Interviewer: The target is LYR motif-containing protein 9 from Percomorphaceae: MPPLPGAELIQTSVQLYRYLLRCCRQLPSAAMQQHYRHAIRQSYNSHSDEKDPERILLMINRAVADADWILEKFFCPGDLKKCL

The starting nanobody is: QVQLQESGGGLVQAGGSLRLSCTASGRTDSIAAMGWFRQAPGKDREFVAAISEFLGITDNAGSVKGRFTISRDNAKNTVYLQMNSLKPEDTAVYYCAAALGRGRRRVEDYNYWGQGTQVTVSS

Designer: All structures and binding outcomes here are computational estimates, and none has been measured.

Interviewer: Numbering sequentially along each chain, the first round swaps binder Ser52 to Gly, Phe54 to Glu and Ile57 to Val in CDR2, and Arg102 to Trp in CDR3. What do the original residues touch, and what happens?

Designer: On the target, Ser52 contacts Asp66 and Trp69; Phe54 meets Leu20, Ser43, Met59, Arg62 and Ala63; Ile57 meets Tyr36, Asp66, Trp69 and Ile70; and Arg102 contacts Ala65 and Asp68. The variant comes out ahead in the prediction and becomes the current lead.

Glu54 forms a salt bridge with target Arg62 and hydrogen bonds with Ser43 and His47. Trp102 lies against target Met1, Pro2, Val64, Ala65 and Asp68 and hydrogen-bonds to Asn61. Val57 loses target Tyr36, and Gly52 makes little contact. Glutamate plausibly suits its polar neighbours, but no single swap can take the credit.

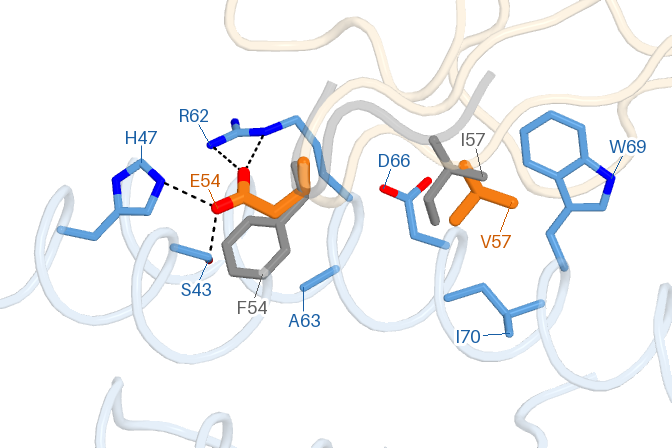
Binder Phe54 to Glu and Ile57 to Val, with old side chains gray, new ones orange, and target residues including Arg62 and Trp69 blue. Each close-up shows one of several predicted models, with close polar atoms joined by dashes; the description keeps to bonds found in a majority of the models.

Interviewer: What about reverting binder Trp102 to Arg, giving up that broad contact?

Designer: The prediction is essentially level, so the current lead stays. Arg102 touches target Ala65 and regains its salt bridge with Asp68, while binder Arg27 loses one with target Glu54. Charge pairing may compensate for the lost aromatic packing.

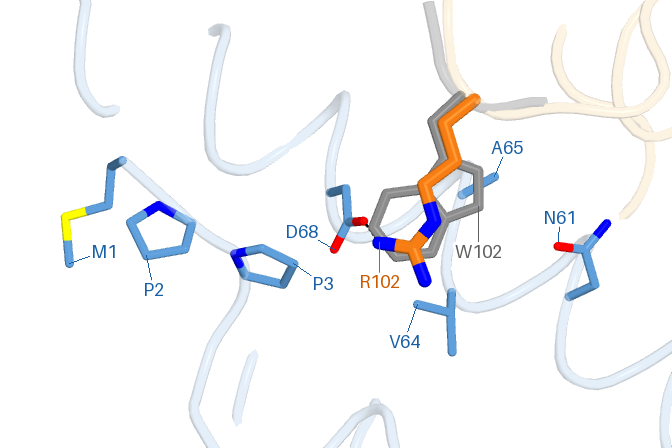
Binder Trp102 to Arg, near target Met1, Ala65 and Asp68.

Interviewer: Next come binder Asp29 to Tyr and Ala32 to Arg in CDR1, with Glu54 to Asn and Trp102 to Leu.

Designer: Asp29 pairs with target Arg55, Ala32 grazes target Arg62, and Glu54 and Trp102 hold the contacts just described. The modelled interface deteriorates sharply, with no reliable placement of the binder. Removing two salt-bridging carboxylates could be responsible, though the swaps cannot be separated.

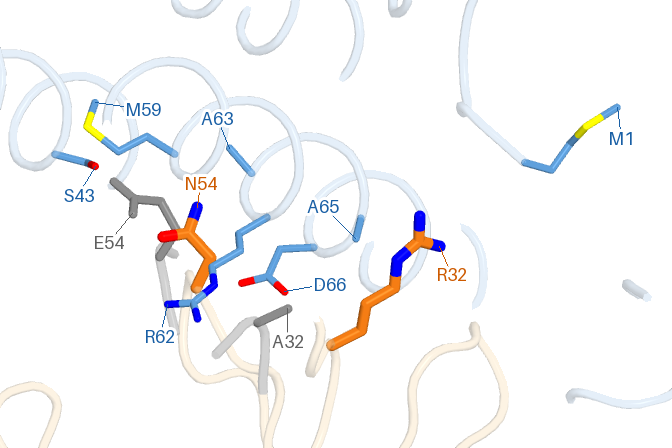
Binder Glu54 to Asn and Ala32 to Arg, near target Ser43, Arg62 and Asp66.

Interviewer: And binder Glu54 to Leu, Leu55 to Val, Val57 to Leu and Arg104 to Leu?

Designer: Beside Glu54's polar network, Leu55 rests against target Ile40 and Asp66, while Val57 and Arg104 both touch target Trp69. This design comes out far behind, and its position is uncertain. Leucine cannot reproduce glutamate's side-chain bonds, which is one possible cause.

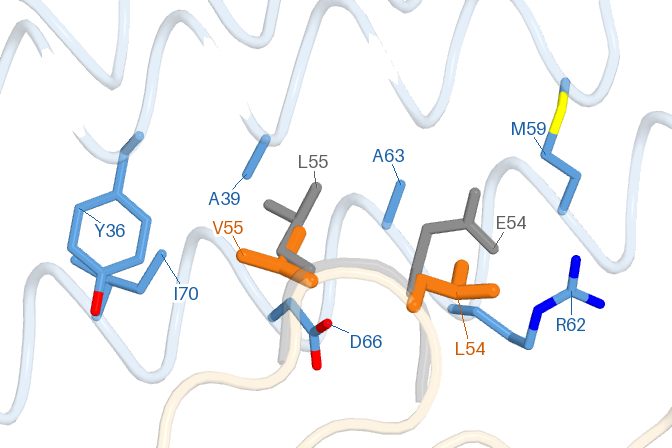
Binder Glu54 to Leu and Leu55 to Val, overlaid on the earlier pose near target Ala39, Arg62 and Asp66.

Interviewer: Suppose the binder keeps Leu55 but takes Glu54 to Leu, Val57 to Leu, Arg104 to Tyr and Asn111 to Asp?

Designer: Contacts with target Arg62 and Trp69 are again at stake, while Asn111 has no consistent partner. The prediction is much worse and gives no dependable arrangement. Keeping Leu55 is evidently not enough to offset these swaps.

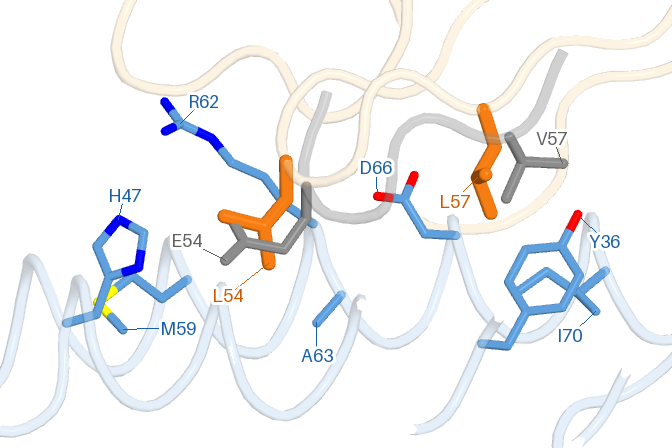
Binder Glu54 to Leu and Val57 to Leu, near target His47, Arg62 and Ile70.

Interviewer: What does binder Leu55 to Gly do alone?

Designer: Leu55 sits against target Ile40 and Asp66, with a backbone hydrogen bond to the latter. Without it, the design falls far behind in the prediction and has no clear docking position. This isolates the leucine as important. Glycine probably leaves a hydrophobic surface uncovered and may also loosen the loop.

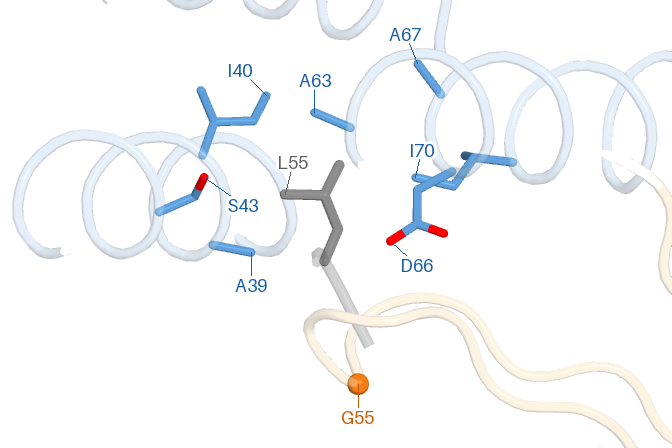
Binder Leu55 to Gly, overlaid on the earlier pose near target Ile40, Asp66 and Ile70.

Interviewer: How about binder Leu55 to Tyr, with Asp29 to Glu and Ser30 to Leu?

Designer: Leu55 covers target Ile40, Asp29 pairs with target Arg55, and Ser30 skims target Leu58. The modelled interface deteriorates greatly, leaving no trustworthy contacts. Tyrosine may be too bulky for leucine's place, although the CDR1 swaps could contribute.

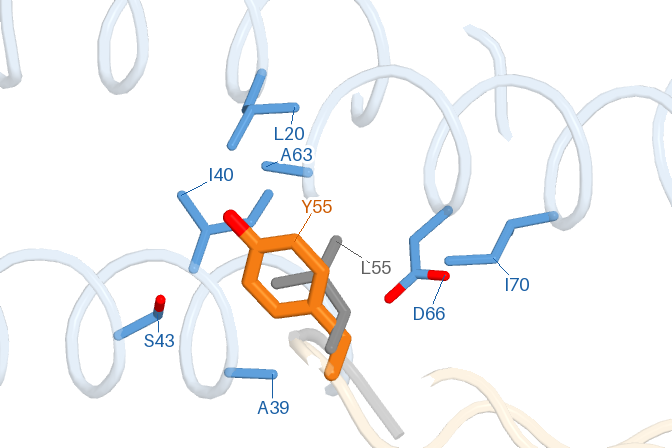
Binder Leu55 to Tyr, near target Leu20, Ile40 and Ile70.

Interviewer: Then binder Gly56 to Leu and Arg104 to Tyr?

Designer: Gly56 lightly brushes target Asp66, and Arg104 leans on target Trp69. The pair comes out far behind, without a settled pose. The CDR2 turn might need glycine's flexibility, but the tyrosine could equally be at fault.

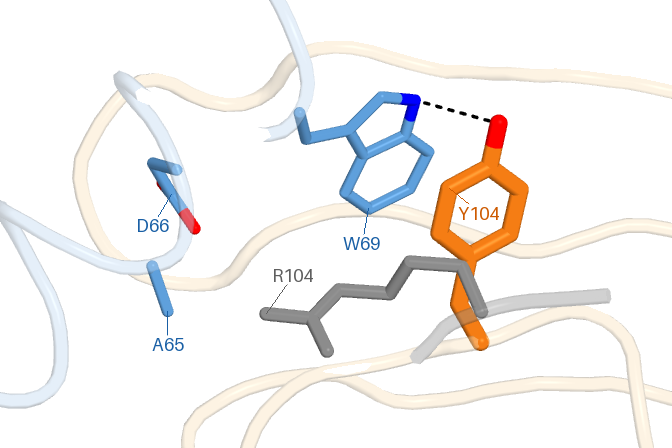
Binder Arg104 to Tyr, near target Ala65, Asp66 and Trp69.

Interviewer: What happens with binder Trp102 to Gly and Arg104 to Lys?

Designer: Trp102 spans the target's N-terminus and the helix around Ala65, while Arg104 touches target Trp69. The modelled interface improves, making this the current lead. Gly102 hardly reaches target Ala65, but Lys104 forms a salt bridge with target Glu72, and binder Leu55 adds contact with target Ile70. Those gains may outweigh the lost ring, though neither swap is isolated.

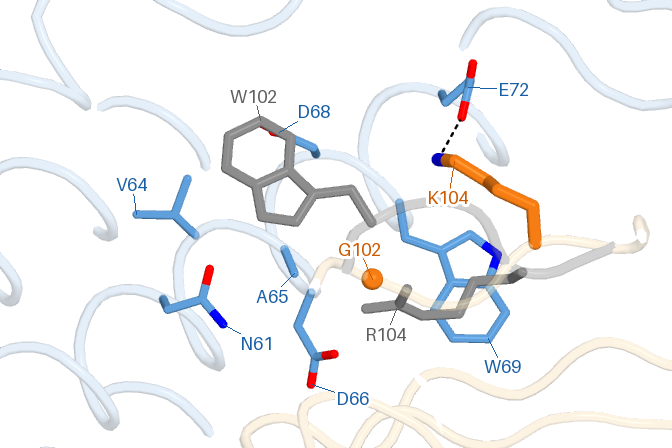
Binder Trp102 to Gly and Arg104 to Lys, near target Ala65, Trp69 and Glu72.

Interviewer: From there, binder Gly52 to His and Leu55 to Asn?

Designer: Gly52 just grazes target Asp66 and Trp69, while Leu55 now meets target Ala39, Ile40, Asp66 and Ile70. The result is far behind, and the binder cannot be placed reliably. Asparagine probably suits that largely hydrophobic patch poorly, and histidine may crowd the loop.

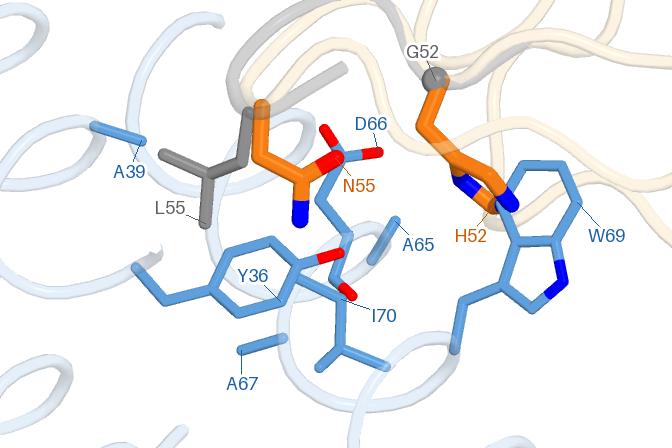
Binder Leu55 to Asn and Gly52 to His, overlaid on the earlier pose near target Asp66, Trp69 and Ile70.

Interviewer: The next round combines binder Asp29 to Glu, Ala32 to Trp, Leu55 to Lys and Lys104 to Arg.

Designer: Their target partners include Arg55, Arg62, Ile40 and Glu72, respectively. The prediction worsens sharply, yielding no convincing complex. Burying lysine's charge where leucine sits is a plausible cost, mixed here with the other changes.

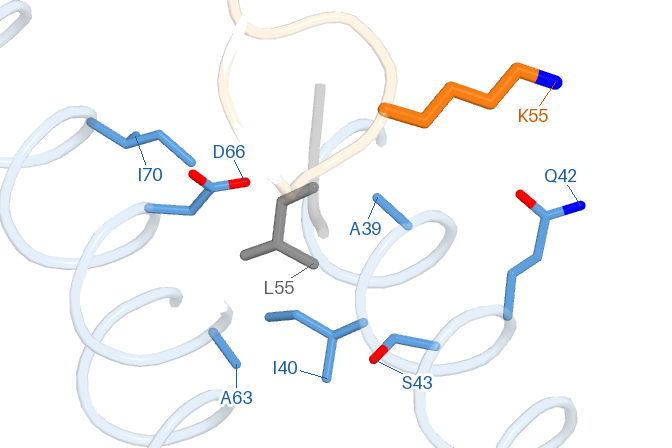
Binder Leu55 to Lys, overlaid on the earlier pose near target Ala39, Ile40 and Asp66.

Interviewer: What of binder Ala32 to Pro, Leu55 to Ile and Gly103 to Leu?

Designer: Ala32 touches target Arg62, Leu55 occupies its hydrophobic patch, and Gly103 skims target Trp69. This variant lands far behind, with its contacts unresolved. Isoleucine keeps the hydrophobicity but branches closer to the backbone, so shape may matter. Either accompanying swap could also distort a loop.

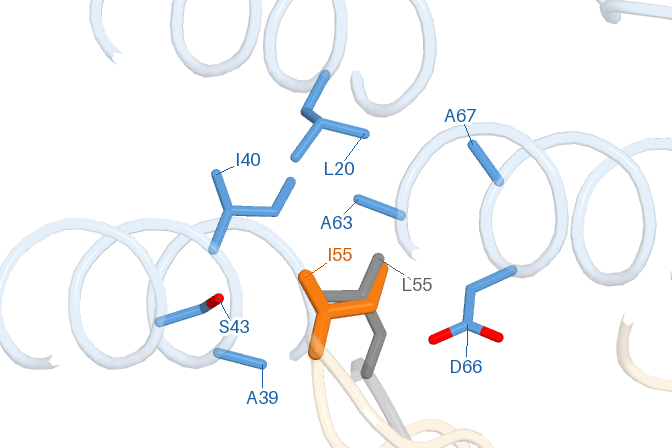
Binder Leu55 to Ile, near target Leu20, Ala39 and Ile40.

Interviewer: And binder Glu54 to Leu, Val57 to Leu and Lys104 to Leu?

Designer: Glu54 and Lys104 pair with target Arg62 and Glu72, and Val57 lies against target Asp66, Trp69 and Ile70. The modelled interface deteriorates severely, and no pose is dependable. Lost salt bridges are a likely factor, but Leu54 has always appeared with Leu57, so their effects remain entangled.

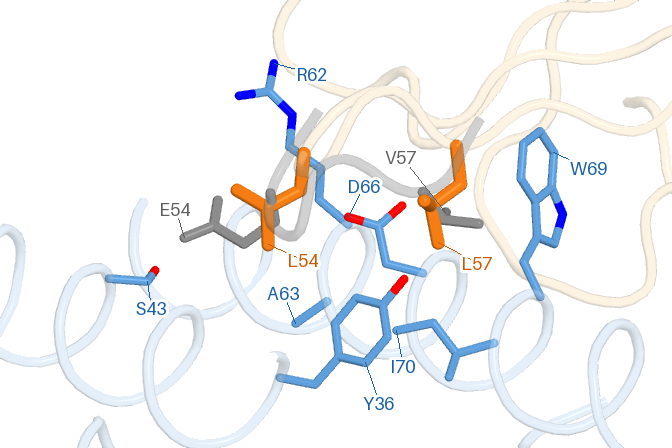
Binder Glu54 to Leu and Val57 to Leu, near target Ser43, Arg62 and Trp69.

Interviewer: How do binder Glu53 to Leu, Leu55 to Val and Leu100 to Ser fare?

Designer: Glu53 only brushes target Arg62 and Asp66, Leu55 reaches target Ile40 and Ile70, and Leu100 has a backbone hydrogen bond with target Asn61. The design comes out far behind, its placement unclear. Valine may be too short to fill leucine's space, though it does not act alone.

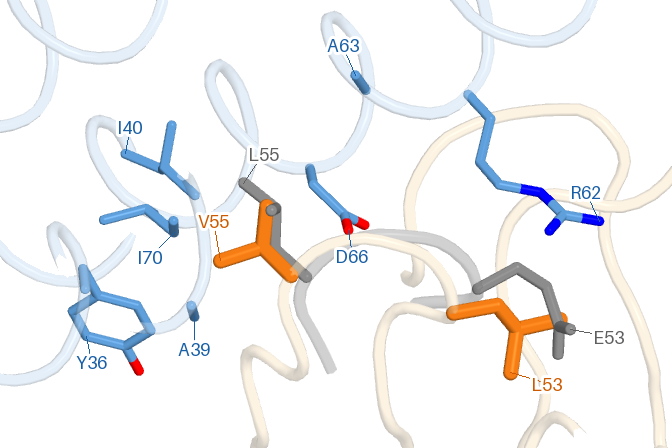
Binder Leu55 to Val and Glu53 to Leu, near target Ile40, Arg62 and Ile70.

Interviewer: What if binder Leu55 to Val comes with Gly52 to Gln instead?

Designer: That alters the same hydrophobic contact, plus the glycine beside target Asp66 and Trp69. Again the prediction drops steeply and offers no firm pose. The recurring valine is suspect, but glutamine might also lack room.

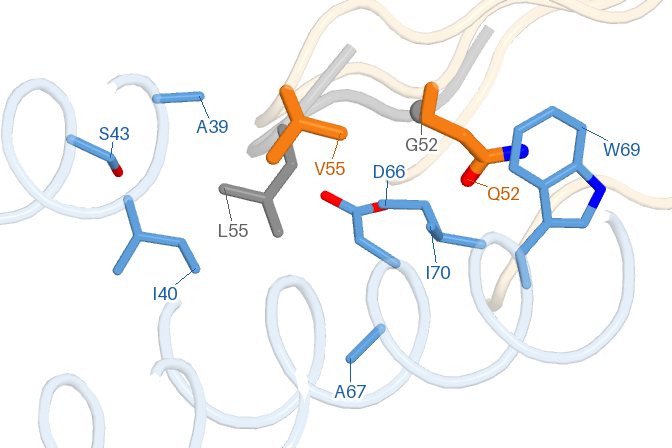
Binder Leu55 to Val and Gly52 to Gln, near target Ile40, Asp66 and Trp69.

Interviewer: And binder Gly103 to Arg by itself?

Designer: Gly103 makes only glancing contact with target Trp69. The swap comes out behind in the prediction, even though Arg103 forms a salt bridge with target Glu72. The contacts don't explain the loss. Perhaps the loop needs glycine's freedom, or arginine competes with binder Lys104 for the same partner.

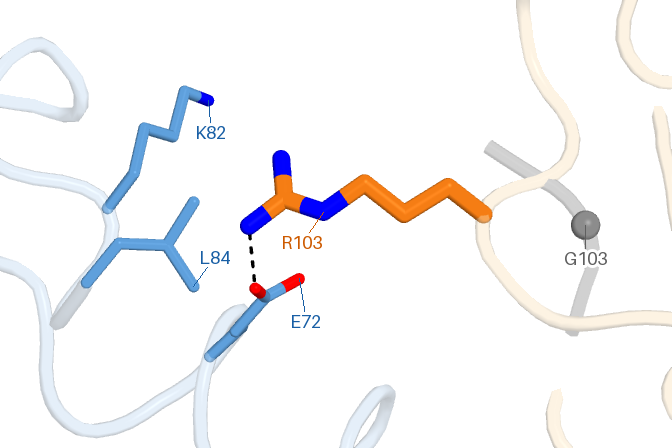
Binder Gly103 to Arg, near target Glu72, Lys82 and Leu84.

Interviewer: What about binder Glu53 to Met?

Designer: Glu53 sits at the fringe of target Arg62 and Asp66. The modelled interface improves, and this becomes the current lead. Met53 merely grazes target Asp66, so no new contact accounts for the gain. Removing a negative charge near that aspartate may ease repulsion.

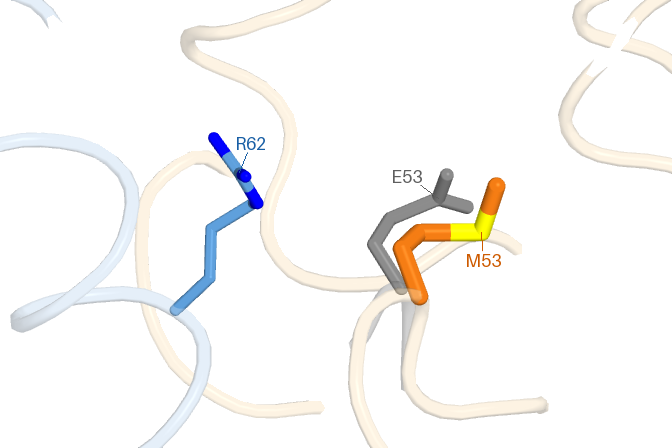
Binder Glu53 to Met, near target Arg62.

Interviewer: Then binder Ala32 to Asn, Asp59 to Glu and Gly102 to Trp?

Designer: Ala32 rests on target Arg62, Asp59 on target Trp69, and Gly102 scarcely meets target Ala65. The combination comes out ahead and is kept.

Asn32 and Glu59 retain those contacts and add hydrogen bonds to target Asn61 and Trp69, respectively. Trp102 recovers its broad packing and its bond to target Asn61. Binder Lys104 now leans on target Trp69 and binder Arg105 pairs with target Glu72, while binder Gly56 loses a backbone bond to target Asp66. Longer polar side chains and restored packing may all help, but their shares are unknown.

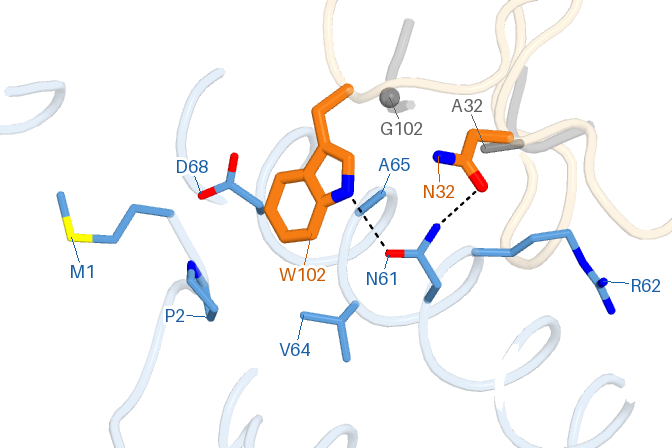
Binder Gly102 to Trp and Ala32 to Asn, near target Met1, Asn61, Arg62 and Ala65.

Interviewer: Which design is best overall?

Designer: That one, which is far ahead of the start in the prediction. It carries Asn32, Gly52, Met53, Glu54, Val57, Glu59, Trp102 and Lys104, and its modelled interface is confident.

Its sequence is: QVQLQESGGGLVQAGGSLRLSCTASGRTDSINAMGWFRQAPGKDREFVAAIGMELGVTENAGSVKGRFTISRDNAKNTVYLQMNSLKPEDTAVYYCAAALGWGKRRVEDYNYWGQGTQVTVSS

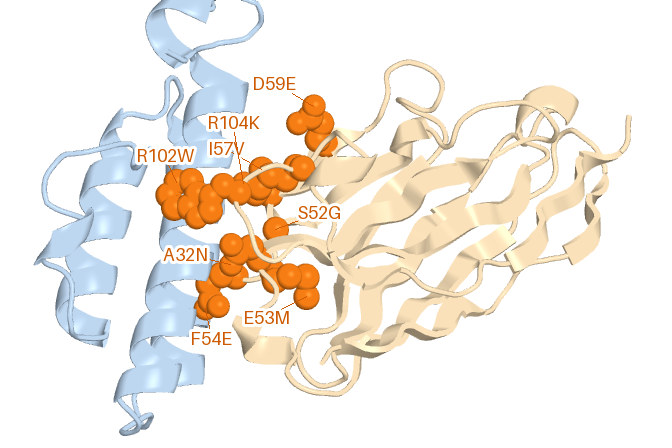
The final complex, with the target pale blue, the binder pale orange and side chains that differ from the start as orange spheres.

Interviewer: So what does this target want from a binder?

Designer: The predictions favor a CDR2 that combines hydrophobic fit with polar pairing. Binder Leu55, against target Leu20, Ile40 and Ile70, has the clearest support. Every design replacing it falls far behind, although only glycine is tested alone. Beside it, the leading designs use Glu54 to engage target Ser43, His47 and Arg62, with compact Val57 and hydrogen-bonding Glu59 at target Trp69. Neutral methionine is preferred to glutamate at binder position 53.

Around that core, they favor acidic Asp29 facing target Arg55, polar Asn32 at target Asn61, and a basic residue at binder position 104 or 105 for target Glu72. Binder position 102 is more forgiving, since arginine does about as well as tryptophan. The predictions argue against replacing binder Leu55, putting leucines at both 54 and 57, or enlarging Gly103, even for a new salt bridge.